# Mutating a minibinder against a molybdopterin synthase sulfur carrier subunit

The starting design is a 74-residue, three-helix minibinder that lays two helices against the strands and loops of its target, the molybdopterin synthase sulfur carrier subunit from Pseudomonadota. Every structure and outcome here is a computer prediction, not a laboratory measurement.

Target: MMRILFFGPVADRVKMRETQVEFNAGMTLHDVIARLGVQHPGAFSIVSFIAVNQVQIHDRQMVLNDNDEIAFMAKFSGG

Starting design: MGAIARFLKRLEERVEAIRGPISEDEFAFYATTFPIALELYEEAKREGKDPELEEAARRALEALGRLLKRAMAQ

On binder helix 1, Ile4 and Phe7 cover the target's Leu5 and Phe7. Binder Ala3 and Arg6 sit beside target Arg3, while binder Arg10 and Arg14 reach the target loop around Gln54. On helix 2, Phe29, Thr32 and Ile36 meet a nonpolar surface that includes target Phe49 and Met73. At opposite ends of that helix, Asp25 pairs with target His58 and Glu43 with target Arg17.

Each variant is made from, and compared with, the best design so far, called the working design.

Variant 1. Ala3→Pro + Phe29→Trp is predicted to bind more weakly. Proline adds a contact with target Glu18, and the binder's Phe7 gains a backbone hydrogen bond to target Gln54. Tryptophan keeps phenylalanine's contacts with target Phe49, Ala51 and Met73 but loses Gln56. The larger ring may fit less well, though neither mutation is tested alone.

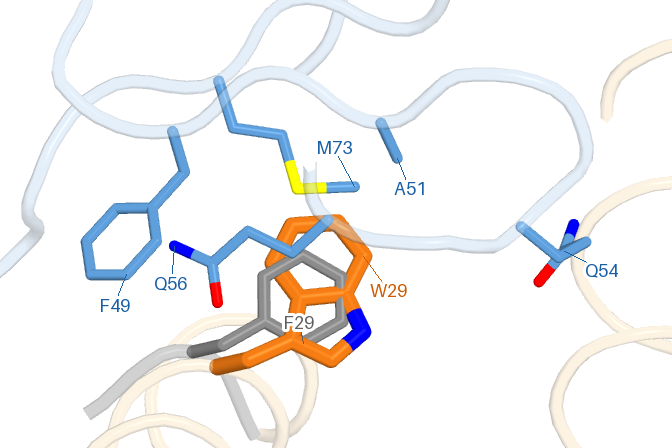
Phe29→Trp near target Phe49, Ala51, Gln56 and Met73, with the old side chain gray, the new one orange and target residues blue. Throughout, dashed lines are the polar contacts of just the one model drawn; the discussion ignores those that don't recur across predictions.

Variant 2. With Ala3→Gly + Glu43→Asp, predicted affinity is lower. Alanine rests against target Arg3, whereas glycine only grazes that area. Aspartate keeps the negative charge but loses the salt bridge to target Arg17, probably because it is one carbon shorter. Binder Asp25 also loses its hydrogen bond to target His58, though they still touch.

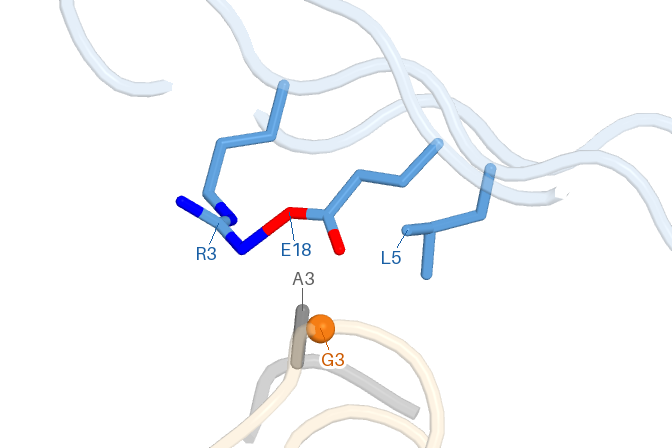
Ala3→Gly beside target Arg3, Leu5 and Glu18.

Variant 3. Arg10→Tyr + Ile36→Val greatly reduces predicted binding. Originally, Arg10 lies along target Gln54 and Ile36 touches target Phe7 and Met73. The variant cannot be placed reliably, so its contacts are unknown. Valine may underfill the nonpolar patch, or a rigid tyrosine ring may suit the loop poorly.

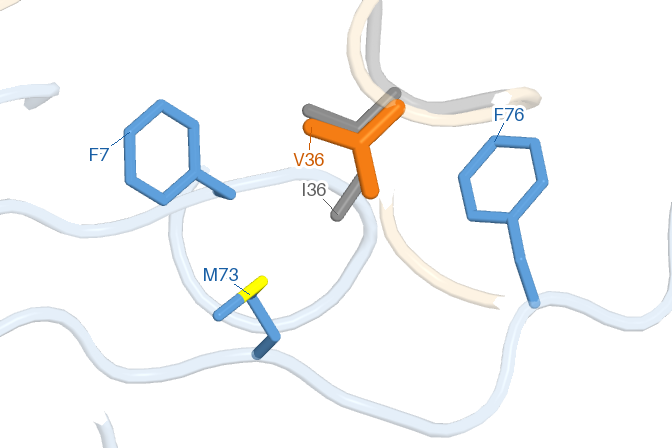
Ile36→Val with target Phe7, Met73 and Phe76.

Variant 4. Predicted affinity is far lower for Phe7→His + Leu40→Ile. The binder's Phe7 normally nestles among target Leu5, Phe7, Gln54 and Ala71, and its Leu40 also meets target Phe7. No dependable arrangement emerges after the change. A smaller, polar ring in a largely greasy site is a plausible cause, but the branching of isoleucine could contribute.

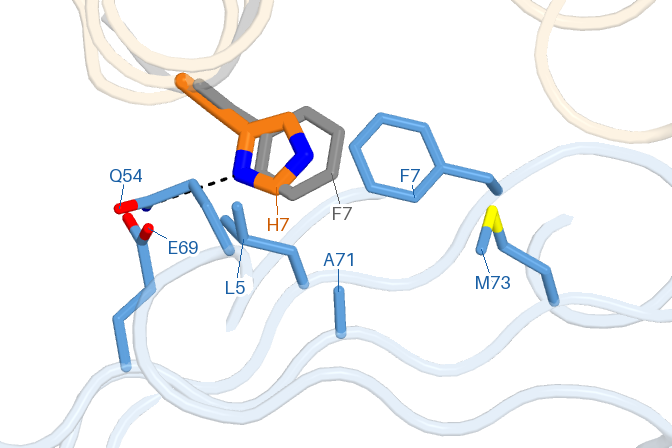
Binder Phe7→His among target Leu5, Phe7, Gln54 and Ala71.

Variant 5. Ile4→Ala + Arg14→Met is predicted to bind much worse. Alanine removes most of the side chain covering target Leu5 and Phe7, and methionine cannot donate arginine's hydrogen bond to the backbone of target Asn53. Either loss could matter, but the modelled complex is too uncertain to inspect.

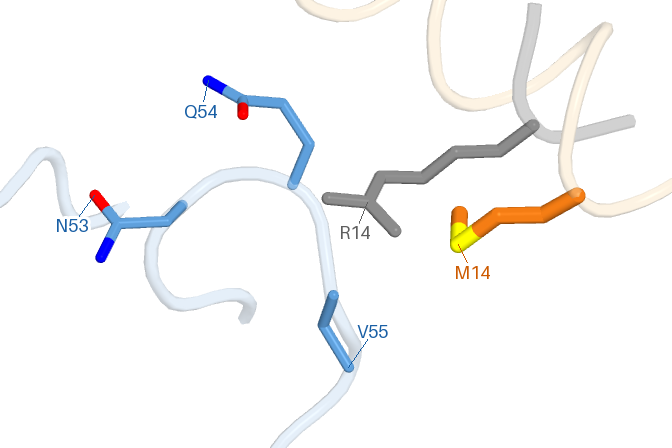
Arg14→Met beside target Asn53, Gln54 and Val55.

Variant 6. Arg14→Lys + Ile36→Ser is predicted to diminish binding. Lysine still touches target Gln54 but loses Val55 and the Asn53 hydrogen bond, so positive charge alone does not reproduce arginine's contacts. The small, polar serine keeps target Phe7 but gives up Met73. A new contact between binder Leu40 and target Arg17 apparently fails to compensate.

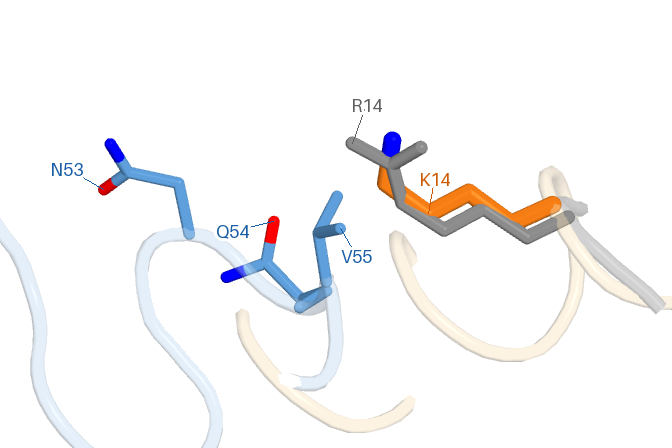
Arg14→Lys with target Asn53, Gln54 and Val55.

Variant 7. For Arg6→Lys + Glu43→Gln, predicted binding is reduced. Lysine makes no lasting target contact, removing a close approach of like charges at target Arg3. Neutral glutamine turns the salt bridge with target Arg17 into a hydrogen bond. The lost attraction may outweigh the relieved repulsion.

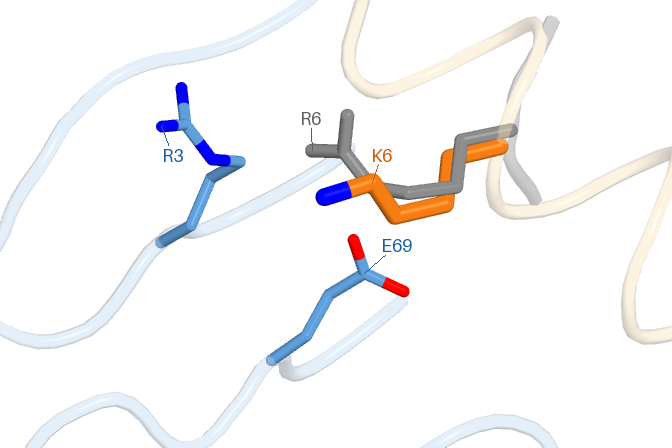
Arg6→Lys near target Arg3 and Glu69.

Variant 8. Ala3→Ser + Phe29→Leu is predicted to bind far more weakly. Serine adds a hydroxyl at the position facing target Arg3, and leucine replaces a ring that spans target Phe49, Ala51, Gln56 and Met73. The binder's placement becomes uncertain. Together with variant 1, this suggests that the site prefers phenylalanine's size and shape, although position 3 changes both times.

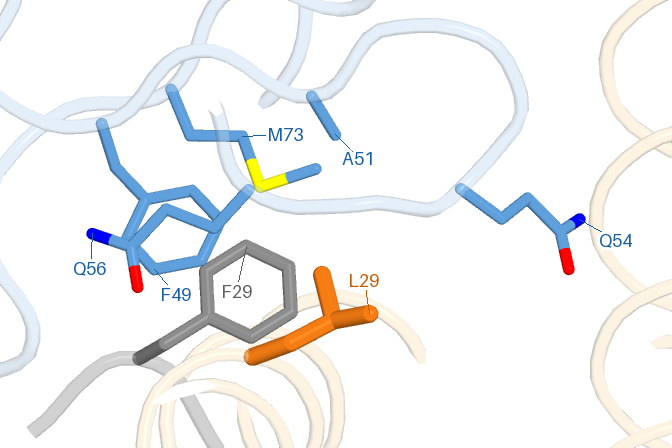
Phe29→Leu among target Phe49, Ala51, Gln56 and Met73.

Variant 9. Asp25→His + Glu43→Gln sharply lowers predicted affinity. The mutations remove the acids that engage target His58 and Arg17, and the prediction settles on no trustworthy complex. Glu43→Gln also appears in the milder variant 7, hinting that replacing Asp25 carries its own cost. The starting design is still the working design.

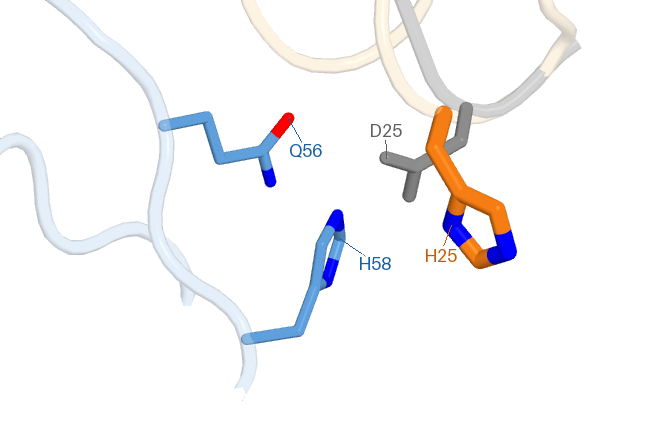
Asp25→His beside target Gln56 and His58.

Variant 10. Pro35→Gly + Leu64→Thr is predicted to bind much more tightly, and both mutations enter the working design. Proline leans on target Phe76, which glycine only brushes, while binder Thr32 gains a contact with target Met73. Position 64, on helix 3, has no steady target contact before or after. Proline lacks the backbone NH that a helix uses for hydrogen bonding, so removing it may let helix 2 seat better, but the two mutations' effects cannot be separated.

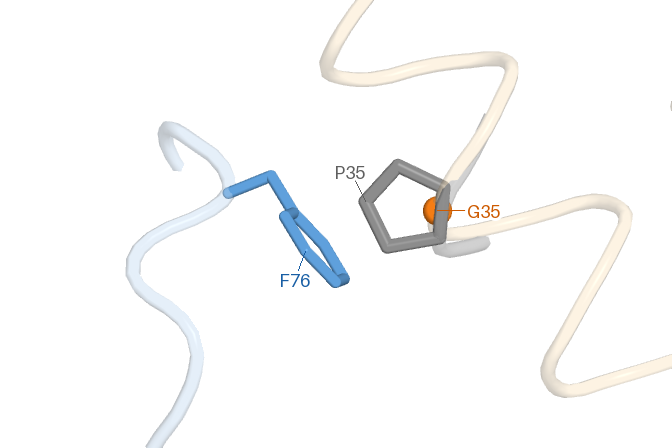
Pro35→Gly next to target Phe76.

Variant 11. With Ala31→Ser + Glu43→Arg, the design is predicted to bind worse. Serine, like alanine, only skims target Phe76. Arginine puts a positive charge beside target Arg17 where there was a salt bridge, making charge reversal the likelier cause.

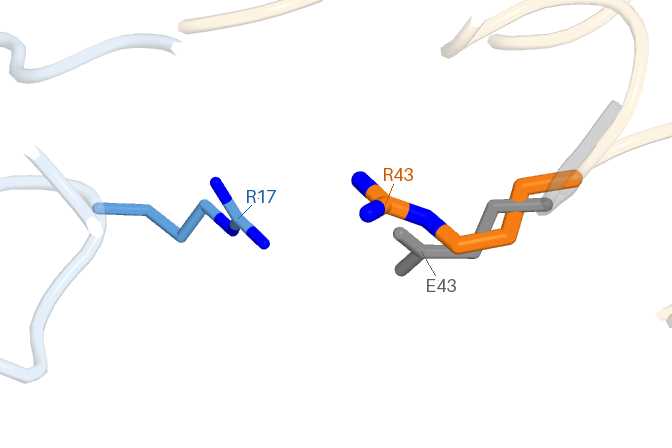
Glu43→Arg beside target Arg17.

Variant 12. Predicted binding is greatly reduced by Ala3→Tyr + Asp25→Gln. Tyrosine keeps the contact with target Arg3 and adds a hydrogen bond, while binder Arg6 no longer sits close to that like charge. Glutamine, however, merely touches target His58, whereas the working design's aspartate hydrogen-bonds to both Gln56 and His58. As in variant 9, losing Asp25 looks costly, though tyrosine's bulk may also matter.

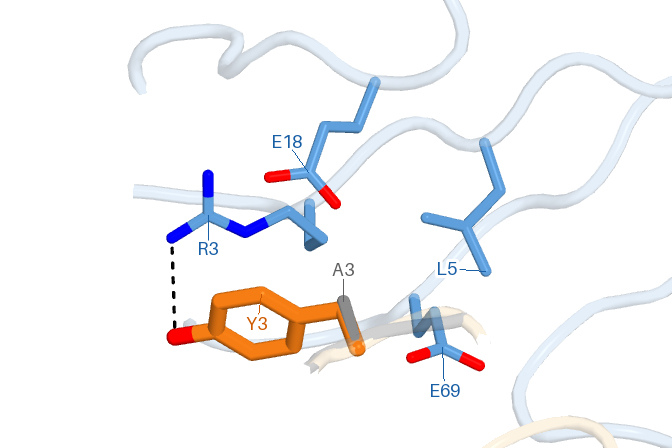
Ala3→Tyr near target Arg3, Leu5, Glu18 and Glu69.

Variant 13. Ala3→Asn + Ile4→Trp is predicted to diminish binding severely. The original residues contact target Arg3, Leu5 and Phe7, but their replacements cannot be located with confidence. Tryptophan may be too bulky to lie against these strands. Taken with variant 5, this suggests that position 4 suits a medium-sized hydrophobic side chain.

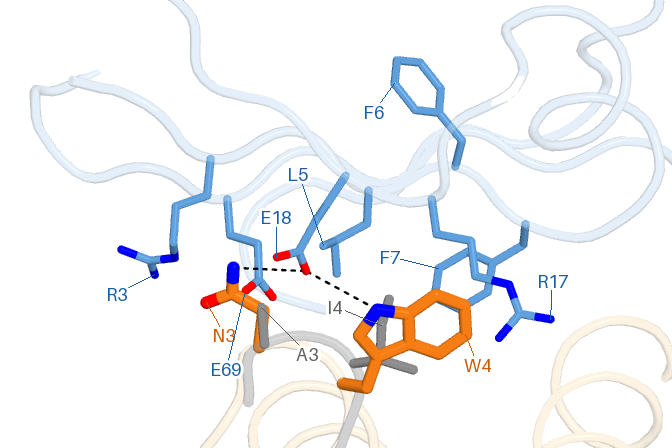
Ala3→Asn + Ile4→Trp with target Arg3, Leu5, Phe7, Arg17 and Glu18.

Variant 14. Predicted affinity is higher with Ala3→Pro + Glu12→Arg, and both are carried forward. Proline keeps alanine's contact with target Arg3 and adds Glu18. It sits at the start of helix 1, where proline is generally better tolerated than in mid-helix. Neither residue at position 12 steadily touches the target, so contacts cannot explain any effect there. The result also points toward Phe29→Trp as the liability in variant 1.

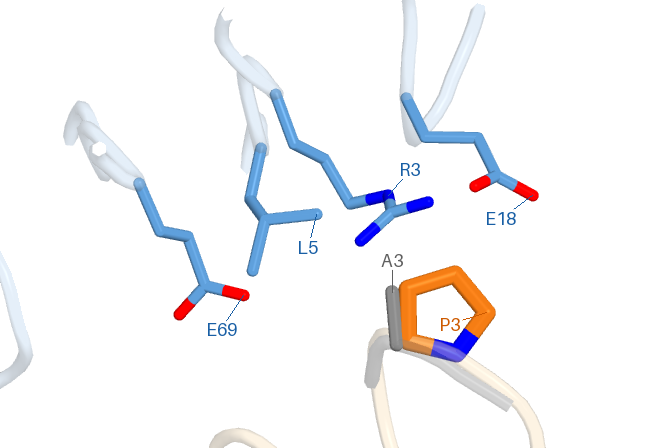
Ala3→Pro near target Arg3, Leu5, Glu18 and Glu69.

Variant 15. Arg14→Leu + Thr32→Leu gives a much lower predicted affinity. Leu14 retains target Gln54 but loses Val55 and the Asn53 backbone hydrogen bond. In the working design, Thr32 touches target Phe49, Met73 and Phe76 and hydrogen-bonds to the Phe76 backbone; Leu32 trades Phe76 for Ala74. Leucine's side chain cannot form either hydrogen bond, which plausibly explains the drop.

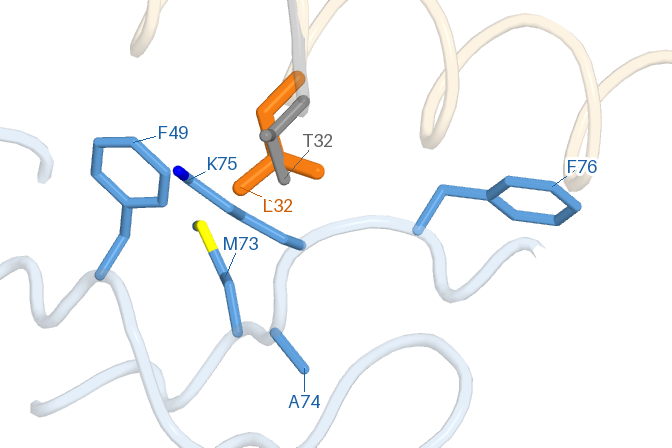
Thr32→Leu among target Phe49, Met73, Ala74 and Phe76.

Variant 16. Gly35→Ala + Leu40→Met leaves predicted binding essentially unchanged, and neither is kept. Alanine's methyl group makes firmer contact with target Phe76, while methionine loses leucine's contact with target Phe7 and only grazes Arg17. The effects may cancel, or both may be small.

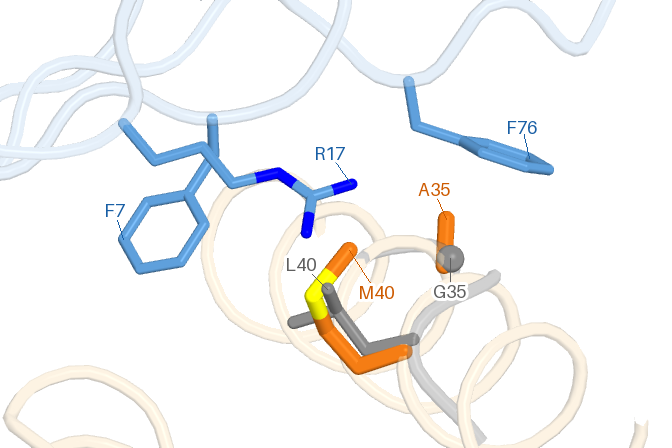
Gly35→Ala + Leu40→Met with target Phe7, Arg17 and Phe76.

Variant 17. Pro3→Ala + Gly35→Ala is predicted to bind about as well as the working design, which stays in place. Position 3 keeps target Arg3 but loses Glu18, while position 35 again rests on target Phe76. Unless these changes offset each other, proline contributes little, and Glu12→Arg may have mattered in variant 14.

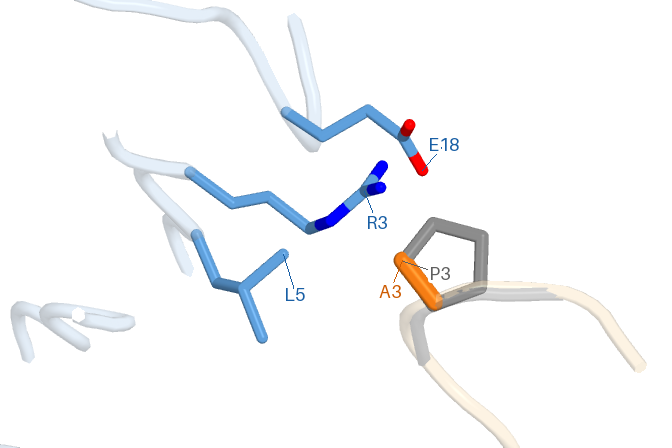
Pro3→Ala beside target Arg3, Leu5 and Glu18.

Variant 18. Pro3→Leu + Arg10→Lys reduces predicted binding. Leucine keeps target Arg3 and Glu18 and also reaches Leu5, while binder Ile4 loses Leu5 and picks up target Arg17. Lysine touches target Gln54, as arginine does. The larger residue at position 3 may displace its neighbor, although a cost from lysine cannot be excluded.

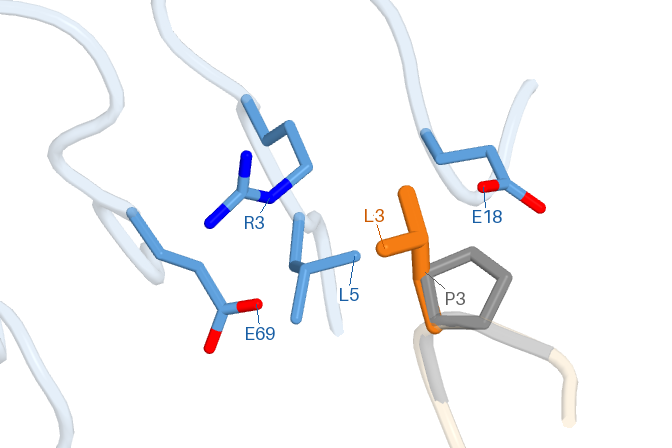
Pro3→Leu near target Arg3, Leu5, Glu18 and Glu69.

The best design overall is variant 14, carrying Ala3→Pro + Glu12→Arg + Pro35→Gly + Leu64→Thr. It is predicted to bind far better than the starting design, and its interface is modelled with confidence.

Final design: MGPIARFLKRLRERVEAIRGPISEDEFAFYATTFGIALELYEEAKREGKDPELEEAARRALEATGRLLKRAMAQ

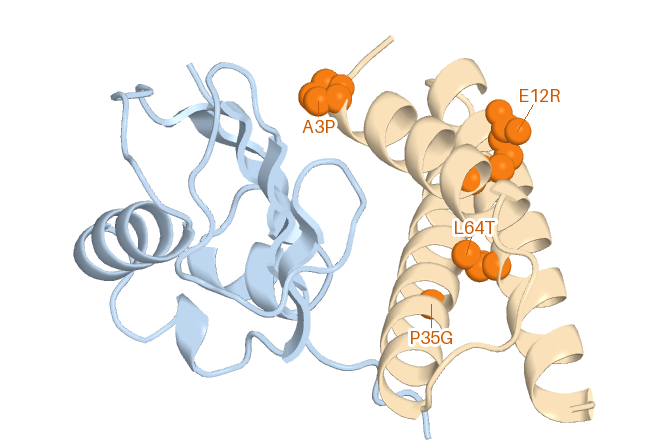
The whole final complex, with the target pale blue, the binder pale orange and side chains that differ from the start as orange spheres.

Against this target, the predictions favor a closely fitted hydrophobic center, although paired mutations make each position's preference an inference. The binder's medium-sized Ile4 and aromatic Phe7 cover target Leu5 and Phe7. Its Phe29 ring spans target Phe49, Ala51 and Met73, and its Ile36 bridges target Phe7 and Met73.

Around that center, they favor specific polar partners: binder Arg14 for the backbone of target Asn53, Thr32 for the backbone of target Phe76, Asp25 for target Gln56 and His58, and Glu43 for target Arg17. Compact residues suit binder position 3 (proline or alanine) and position 35 (glycine or alanine). The predictions argue against resizing the central hydrophobic residues or making them polar, removing the hydrogen-bonding groups, and shortening, neutralizing or reversing the charge of Glu43. Proline in the middle of helix 2 is probably also best avoided.